# Mutating a minibinder against a DUF3892 domain-containing protein

The target is a DUF3892 domain-containing protein from Eubacteriales.

Target sequence: MRAIQIALKVGCRNSNCPVDIDTIYIKGERLDGFYKKETVYDYVRDHSRSIQVDLFPNPDLLPALTDTGEKYVVSAKDERSVDYLMRLPRA

Starting binder sequence: NKVAEYEAKIVQIKADIEVIQASLAKALAKGDSPTNLELIRMYRNLLRNMRIELRQTKEKLAAARLQ

Co-folded model of the target and the binder:
């Protein structure tokens, strides 16, 4: 499955930080919809390498936690240290 | 050989259903937080779509066996 779009938290519209994602649009043959970042965290924690960013080189989504235990997801950093997930189209 | 391809696809879809059923059972045991309820809905959607895929593949297999 692929992550094809992101929506950021209210007031975070210009952020490049993955923790500021609110929802992610997941698309594949078996799933098509927006999911909260915490739901995507739980899914990829239990199903490793199941979701890639729909942007070359298509890195895997990985589970991540803040110091306070906030669940989110990351992928890989590009040449400017921006996560490929943050380069997806924004709703 | 279309028959062999559809037979292999059915085996794979059934294996995938069992994996997601196990994940759904774990989520159901965790309770009713809003994020856990969304995860439960996600697994139910996956299972619904895989069961449709399974039925459609079984129909294609039956048709291929009649050729």
């Amino acid at each position: 499955m692929r992550a094809i779009q992101i929506a950021l938290k209210v007031g975070c519209r210009n952020s490049n930080c993955p923790v500021d994602i609110d929802t992610i649009y997941i698309k594949g043959e078996r799933l098509d919809g927006f999911y909260k970042k915490e739901t995507v965290y739980d899914y990829v924690r239990d199903h490793s390498r199941s979701i890639q960013v729909d942007l070359f080189p298509n890195p895997d989504l990985l589970p991540a936690l803040t110091d306070t235990g906030e669940k989110y997801v990351v992928s890989a950093k590009d040449e400017r240290s921006v996560d490929y997930l943050m380069r997806l189209p924004r709703a | 050989n279309k028959v062999a391809e559809y037979e292999a696809k059915i085996v794979q879809i059934k294996a995938d259903i069992e994996v997601i059923q196990a994940s759904l059972a774990k989520a159901l045991a965790k309770g009713d937080s809003p994020t856990n309820l969304e995860l439960i809905r996600m697994y139910r959607n996956l299972l619904r779509n895989m069961r449709i895929e399974l039925r459609q593949t079984k129909e294609k297999l039956a048709a291929a066996r009649l050729q």

All structures and effects described here come from a prediction model, and none was measured.

## Step 1: N49E

N49E underperforms the starting sequence in silico. On the binder's second helix, N49 lies against target R30 and hydrogen-bonds to its backbone. Glutamate stays against R30 but loses the bond, probably because a carboxylate cannot donate hydrogen as an amide does. A new bond from the backbone of binder T35 to target T39 does not compensate, and N49 stays.

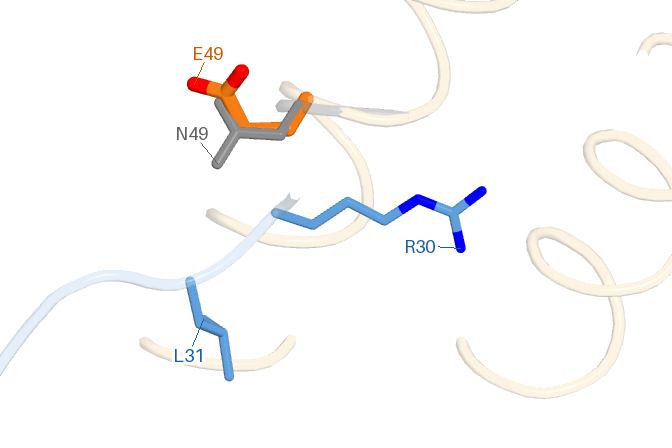
N49E near target R30 and L31, with the old side chain gray, the new one orange and target residues blue. Here and below, any dashes link polar atoms that lie close in one sampled model; a bond that most other predictions lack is treated as absent in the text.

## Step 2: E38V, L39F and L46M

These three mutations to the second helix are expected to reduce affinity sharply, and the model cannot place the binder reliably. In the parent sequence, E38 hydrogen-bonds to target T39 and the K36 backbone, L39 rests on target T39 and D42, and L46 meets target R30, L31 and Y43. Valine cannot form those side-chain bonds, but the blame may be shared. None is kept.

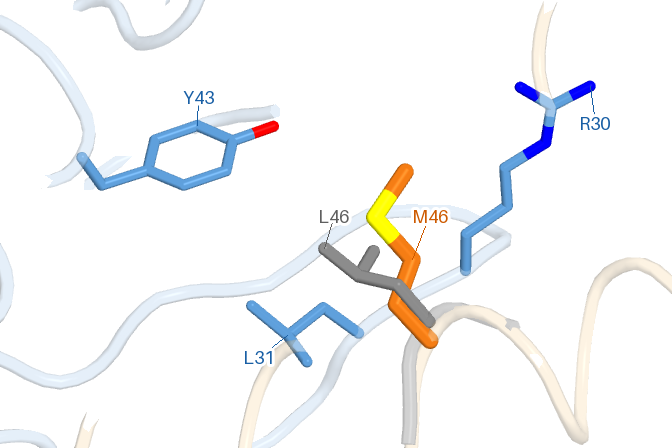
L46M overlaid on the parent pose, with target R30, L31 and Y43.

## Step 3: M50L

Predicted binding is reduced by M50L. Both side chains lie against target R30 from the second helix, so the contacts offer no explanation. Unbranched, flexible methionine may follow the arginine's shape more closely, and it is retained.

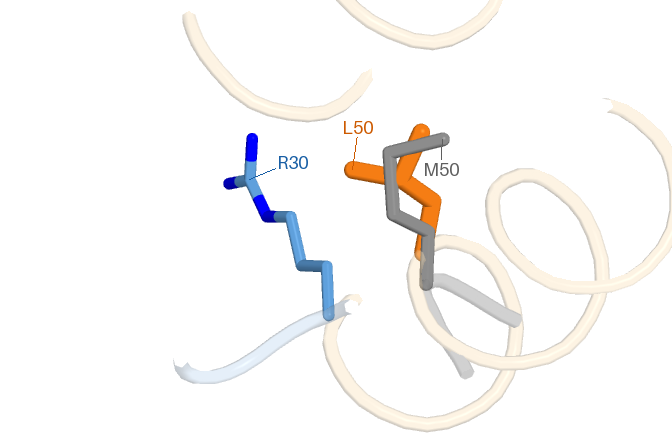
M50L beside target R30.

## Step 4: L39W

L39W is far inferior by the score and yields no dependable complex. Binder L39 sits against T39 and D42 on a target helix, where there may be too little room for a rigid indole ring. Leucine stays.

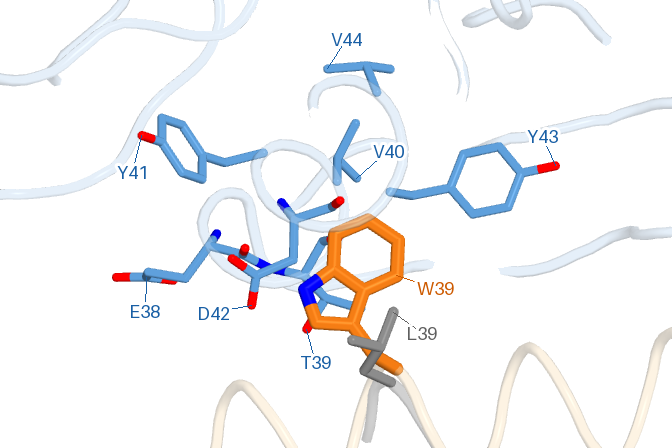
L39W overlaid on the parent pose, with target residues E38 through V44.

## Step 5: L46E

L46E outperforms the parent sequence by a wide margin in silico. Glutamate gives up leucine's contact with target R30, still lies against L31 and Y43, and adds a hydrogen bond to Y43. Its methylene groups can cover nonpolar surface while its tip reaches a polar partner, so the gain may come from the bond, the slimmer shape or both. This variant becomes the parent sequence.

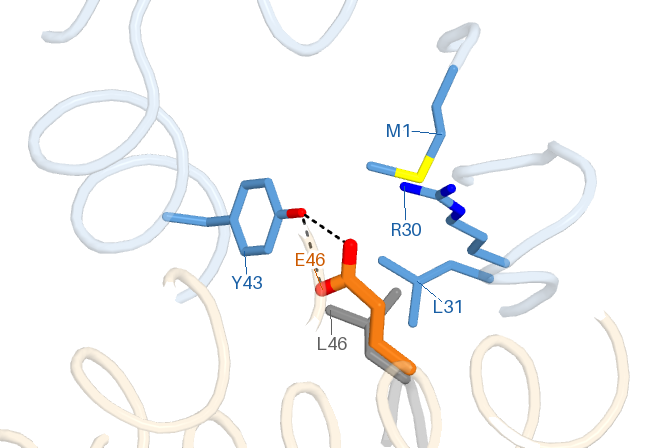
L46E among target M1, R30, L31 and Y43.

## Step 6: N45S

N45S leaves predicted binding essentially unchanged. From the second helix, N45 only grazes target R30, L31 and Y35, and serine still brushes the first two. So marginal a contact seems to leave little to lose. The parent sequence keeps N45.

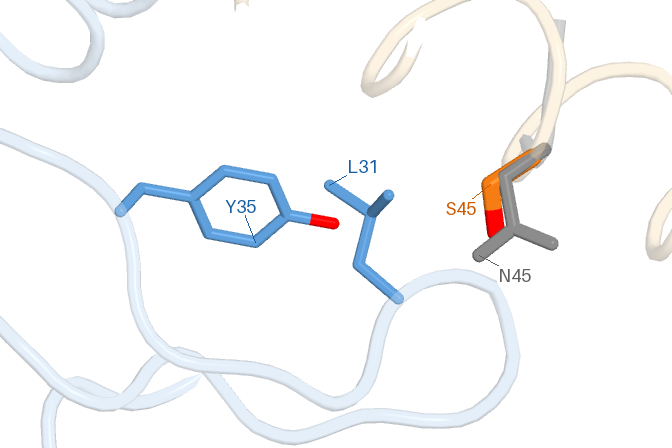
N45S near target L31 and Y35.

## Step 7: K26Y, E38Y and E46D

This combination underperforms badly in silico, with no credible binding mode. K26, on the binder's first helix, has no lasting target contact. Tyrosine at 38 replaces the acid that bonds to target K36 and T39, and aspartate at 46 may be too short to reach target Y43. Their effects cannot be separated, and all three are dropped.

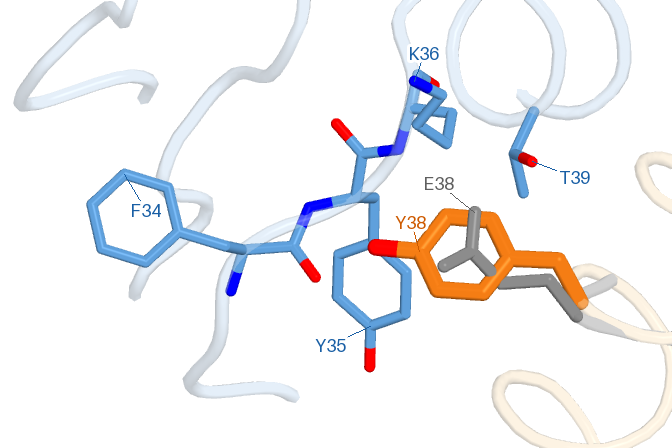
E38Y overlaid on the parent pose, with target F34, Y35, K36 and T39.

## Step 8: S33D

S33D is about equal to the parent sequence by the score. Position 33 lies in the loop between the binder's helices, and neither residue makes sustained contact with the target. The added charge apparently has nothing to act on, and it is not carried forward.

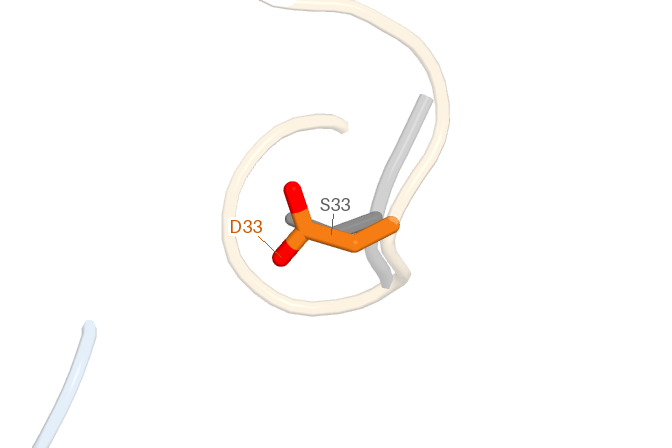
S33D, with no target residue near enough to draw.

## Step 9: M42I

A large drop in affinity is expected from M42I, which leaves the binder's placement uncertain. M42 reaches from the second helix to target L31, Y35 and Y43. Isoleucine is also hydrophobic, but it is shorter and branches beside the backbone, so it probably cannot fit among the three. As a lone mutation, it shows how much the prediction depends on M42, which remains.

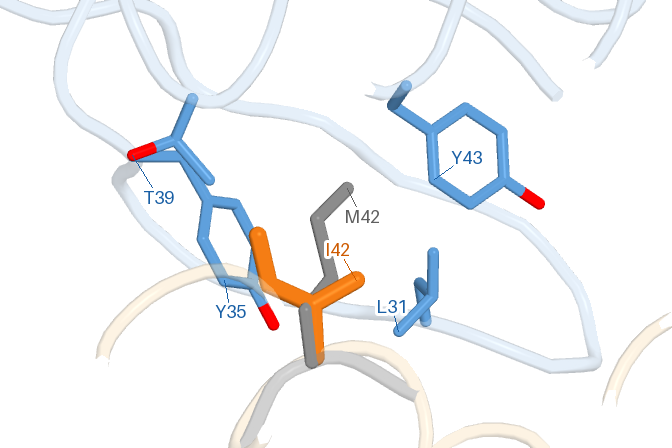
M42I overlaid on the parent pose, with target L31, Y35, T39 and Y43.

## Step 10: D16W, S23T and E38H

Predicted binding is greatly reduced by this trio. In the parent sequence, the first helix contributes a salt bridge from D16 to target R30 and a hydrogen bond from S23 to target H47, while E38 bonds to target K36 and T39.

The variant docks differently: W16 lies against target D60, L62 and S75, T23 against L62, and H38 against R45. Losing two acidic anchors at once may release the original pose, though no mutation is isolated. The set is discarded.

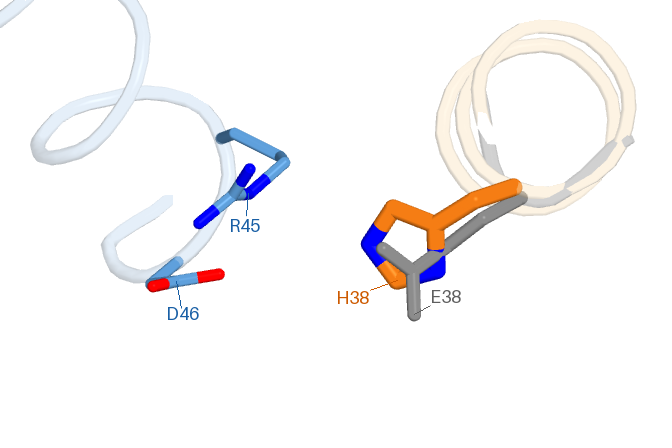
E38H with the old binder overlaid on the new pose, beside target R45 and D46.

## Step 11: E38K, L39I and M42R

The variant is far inferior by the score, and no convincing complex emerges. Lysine reverses the charge next to target K36, isoleucine reshapes the contact with the target helix at T39, D42 and Y43, and arginine brings a charge to the largely nonpolar site of M42. Any of these could contribute, and the parent sequence stands.

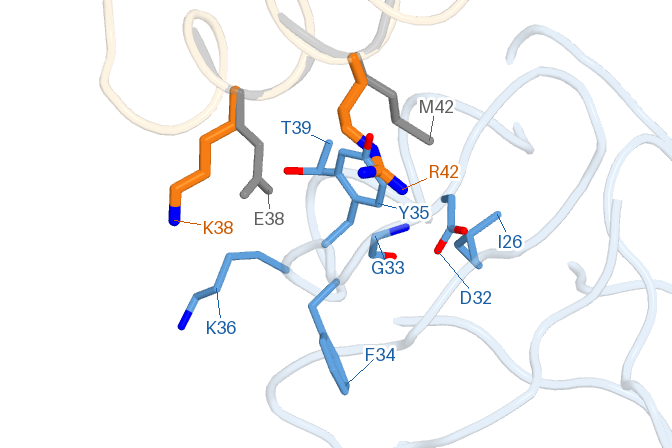
E38K and M42R overlaid on the parent pose, with target I26, D32 through K36, and T39.

## Step 12: E38D, E46M and Q56R

Together these mutations are expected to enhance affinity. The shorter D38 no longer lies against target Y35 and T39, yet preserves the hydrogen bonds to T39 and the K36 backbone. M46 covers target L31 and Y43 without glutamate's hydrogen bond, so that bond is not essential here. Position 56, farther along the second helix, has no regular target contact before or after.

Other contacts shift too. Binder R41 now bonds to the backbone of target F34 and lies against Y35, and binder M42 also reaches target T39. Binder S23 and Y43 lose their bonds to target H47, while binder K30 is no longer near the like charge of target R45. A closer fit along the target strand may explain the gain, but no single mutation can be credited. All three enter the parent sequence.

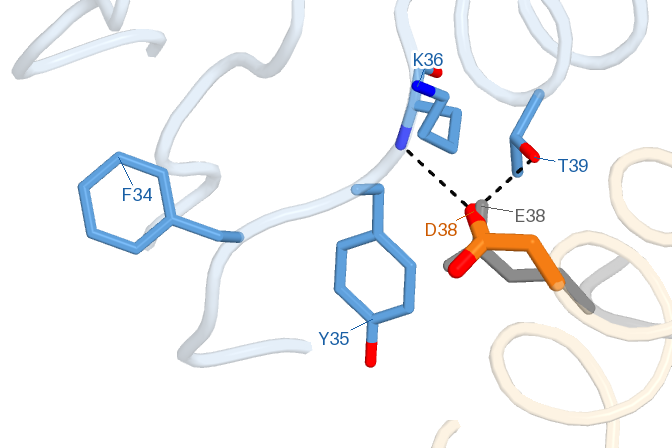
E38D beside target F34, Y35, K36 and T39.

## Step 13: T35F, D38W and N49R

In silico, this set underperforms severely and gives no trustworthy pose. Three compact polar residues on the second helix become bulky: T35 against target E38, D38 at target K36 and T39, and N49 at the R30 backbone. Crowding and lost hydrogen bonds are both plausible causes. None is adopted.

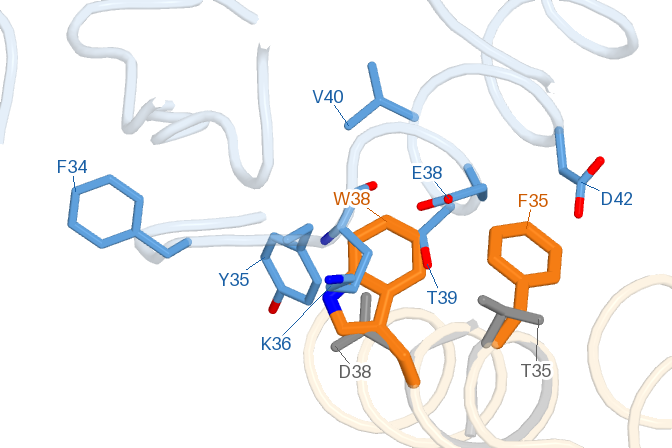
D38W and T35F overlaid on the parent pose, with target F34, Y35, K36, E38, T39, V40 and D42.

## Step 14: D16Q, R41Q and N45G

Predicted binding falls steeply with these mutations. Q16 offers target R30 a neutral hydrogen bond in place of a salt bridge. Q41 loses arginine's hold on target F34 and Y35, and G45 lacks the bond to Y35 that N45 makes in the current parent sequence.

Binder D38, although not mutated, also loses its bonds to target K36 and T39. The H47 bonds return, as does the like-charge pairing of binder K30 with target R45. The pattern suggests that the contacts along the strand support one another and that H47 is a poor substitute. The variant is set aside.

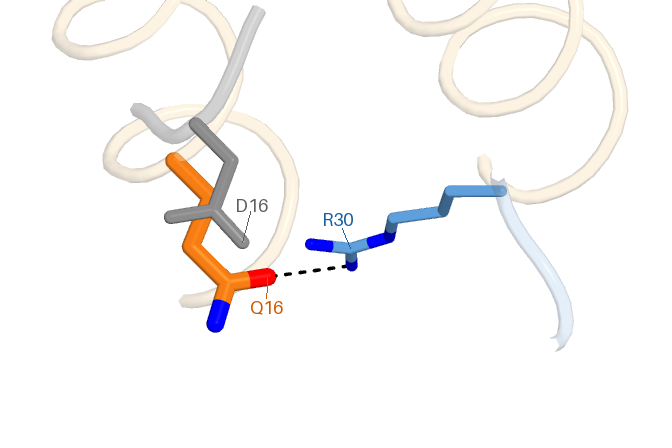
D16Q beside target R30.

## Step 15: T35V, M46W and M50L

This variant is markedly inferior by the score, with its position on the target unresolved. Valine removes a hydroxyl beside target E38, tryptophan may crowd target L31 and Y43, and M50L was already unfavorable alone. Their shares of the loss are unknown, and the parent sequence is unchanged.

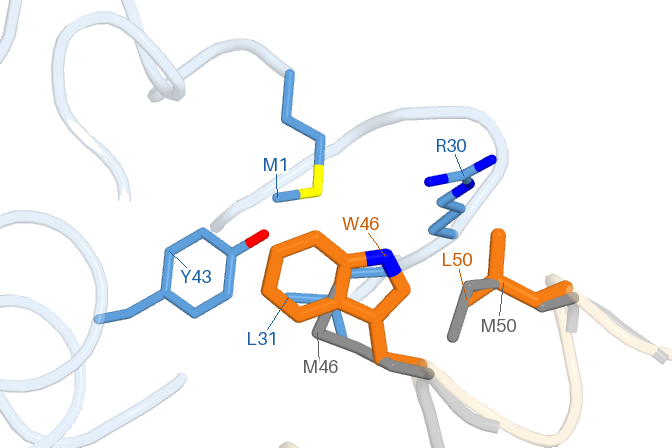
M46W and M50L overlaid on the parent pose, with target M1, R30, L31 and Y43.

## Step 16: M42P

M42P is expected to reduce affinity drastically, and the model finds no reliable docking. Like isoleucine, proline probably lacks the reach to span target L31, Y35, T39 and Y43. It also has no backbone amide hydrogen and may distort the helix. M42 is kept.

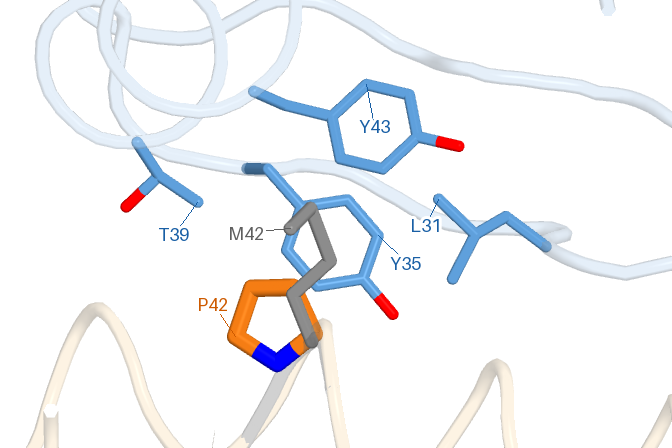
M42P overlaid on the parent pose, with target L31, Y35, T39 and Y43.

## Step 17: M50F

M50F strongly underperforms in silico and leaves the pose in doubt. Aromatic rings can stack on arginine, yet phenylalanine fails to replace methionine against target R30. Taken with M50L, this suggests a need for a slender, flexible chain, so M50 stays.

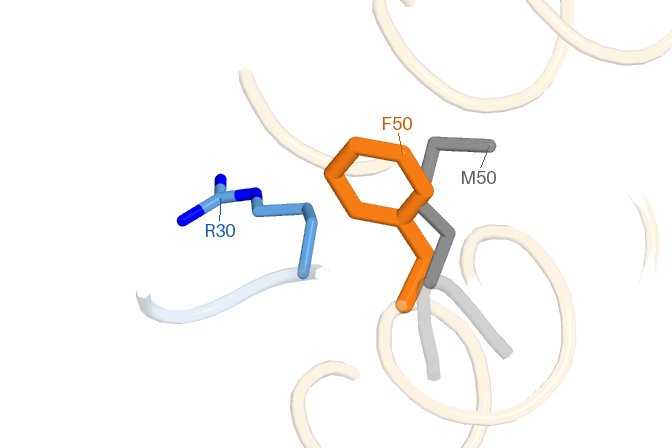
M50F beside target R30.

## Step 18: D38N, R41K and Y43P

Predicted binding is much reduced, and no well-defined complex forms. Asparagine removes the charge beside target K36 and T39, and lysine may not reproduce arginine's bond to the target F34 backbone. Binder Y43 now only skims target Y43, but proline there could kink the second helix. The causes are confounded, and the mutations are not kept.

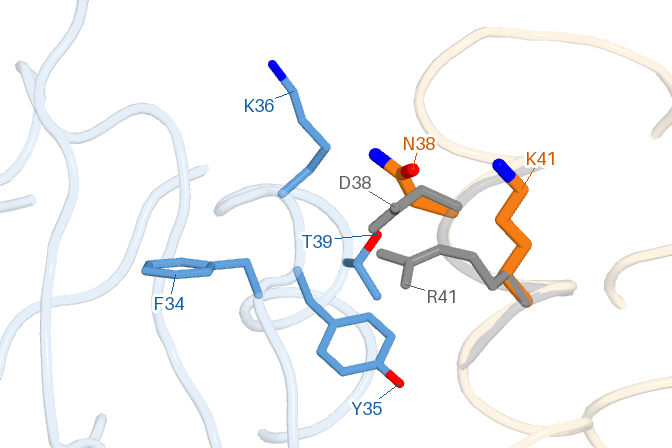
D38N and R41K overlaid on the parent pose, with target F34, Y35, K36 and T39.

## The final design

The best design comes from step 12 and differs from the start by E38D, L46M and Q56R. It far outperforms the starting sequence in silico, and its interface is predicted with confidence.

Final binder sequence: NKVAEYEAKIVQIKADIEVIQASLAKALAKGDSPTNLDLIRMYRNMLRNMRIELRRTKEKLAAARLQ

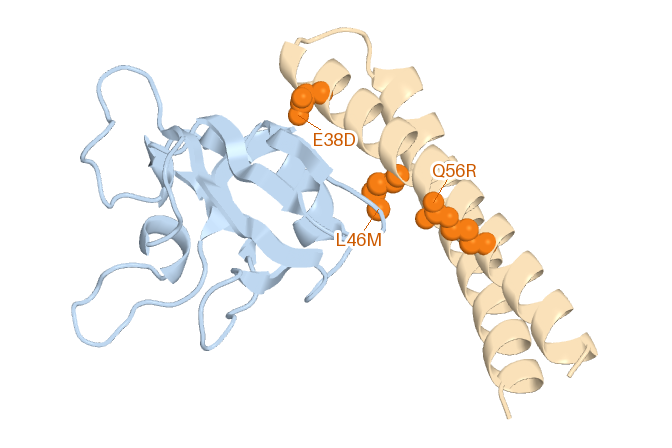
The final complex, with the target pale blue, the binder pale orange and side chains that differ from the start as orange spheres.

## What the target wants from a binder

The predictions favor a helix that lays unbranched side chains on the patch around target L31, Y35 and Y43. Methionine is preferred at binder position 42. At 46, glutamate is clearly better than leucine, and methionine serves in the best combination.

Around target R30, the favored arrangement has N49 bonding to the backbone, M50 against the arginine, and salt bridges from D16 and E53, although E53 was never varied. Along the target strand, it has an acid at binder position 38 for the K36 backbone and nearby T39, with R41 bonding to F34 and N45 to Y35. Support for D16, R41 and the acid at 38 comes from modelled contacts and combined mutations, so it is less direct. The bonds to target H47 appear dispensable, and binder position 33 tolerates aspartate.

The predictions argue against isoleucine or proline at binder position 42, tryptophan at 39, glutamate at 49, and leucine or phenylalanine at 50. Shape and hydrogen bonding appear to count for more here than added hydrophobic bulk.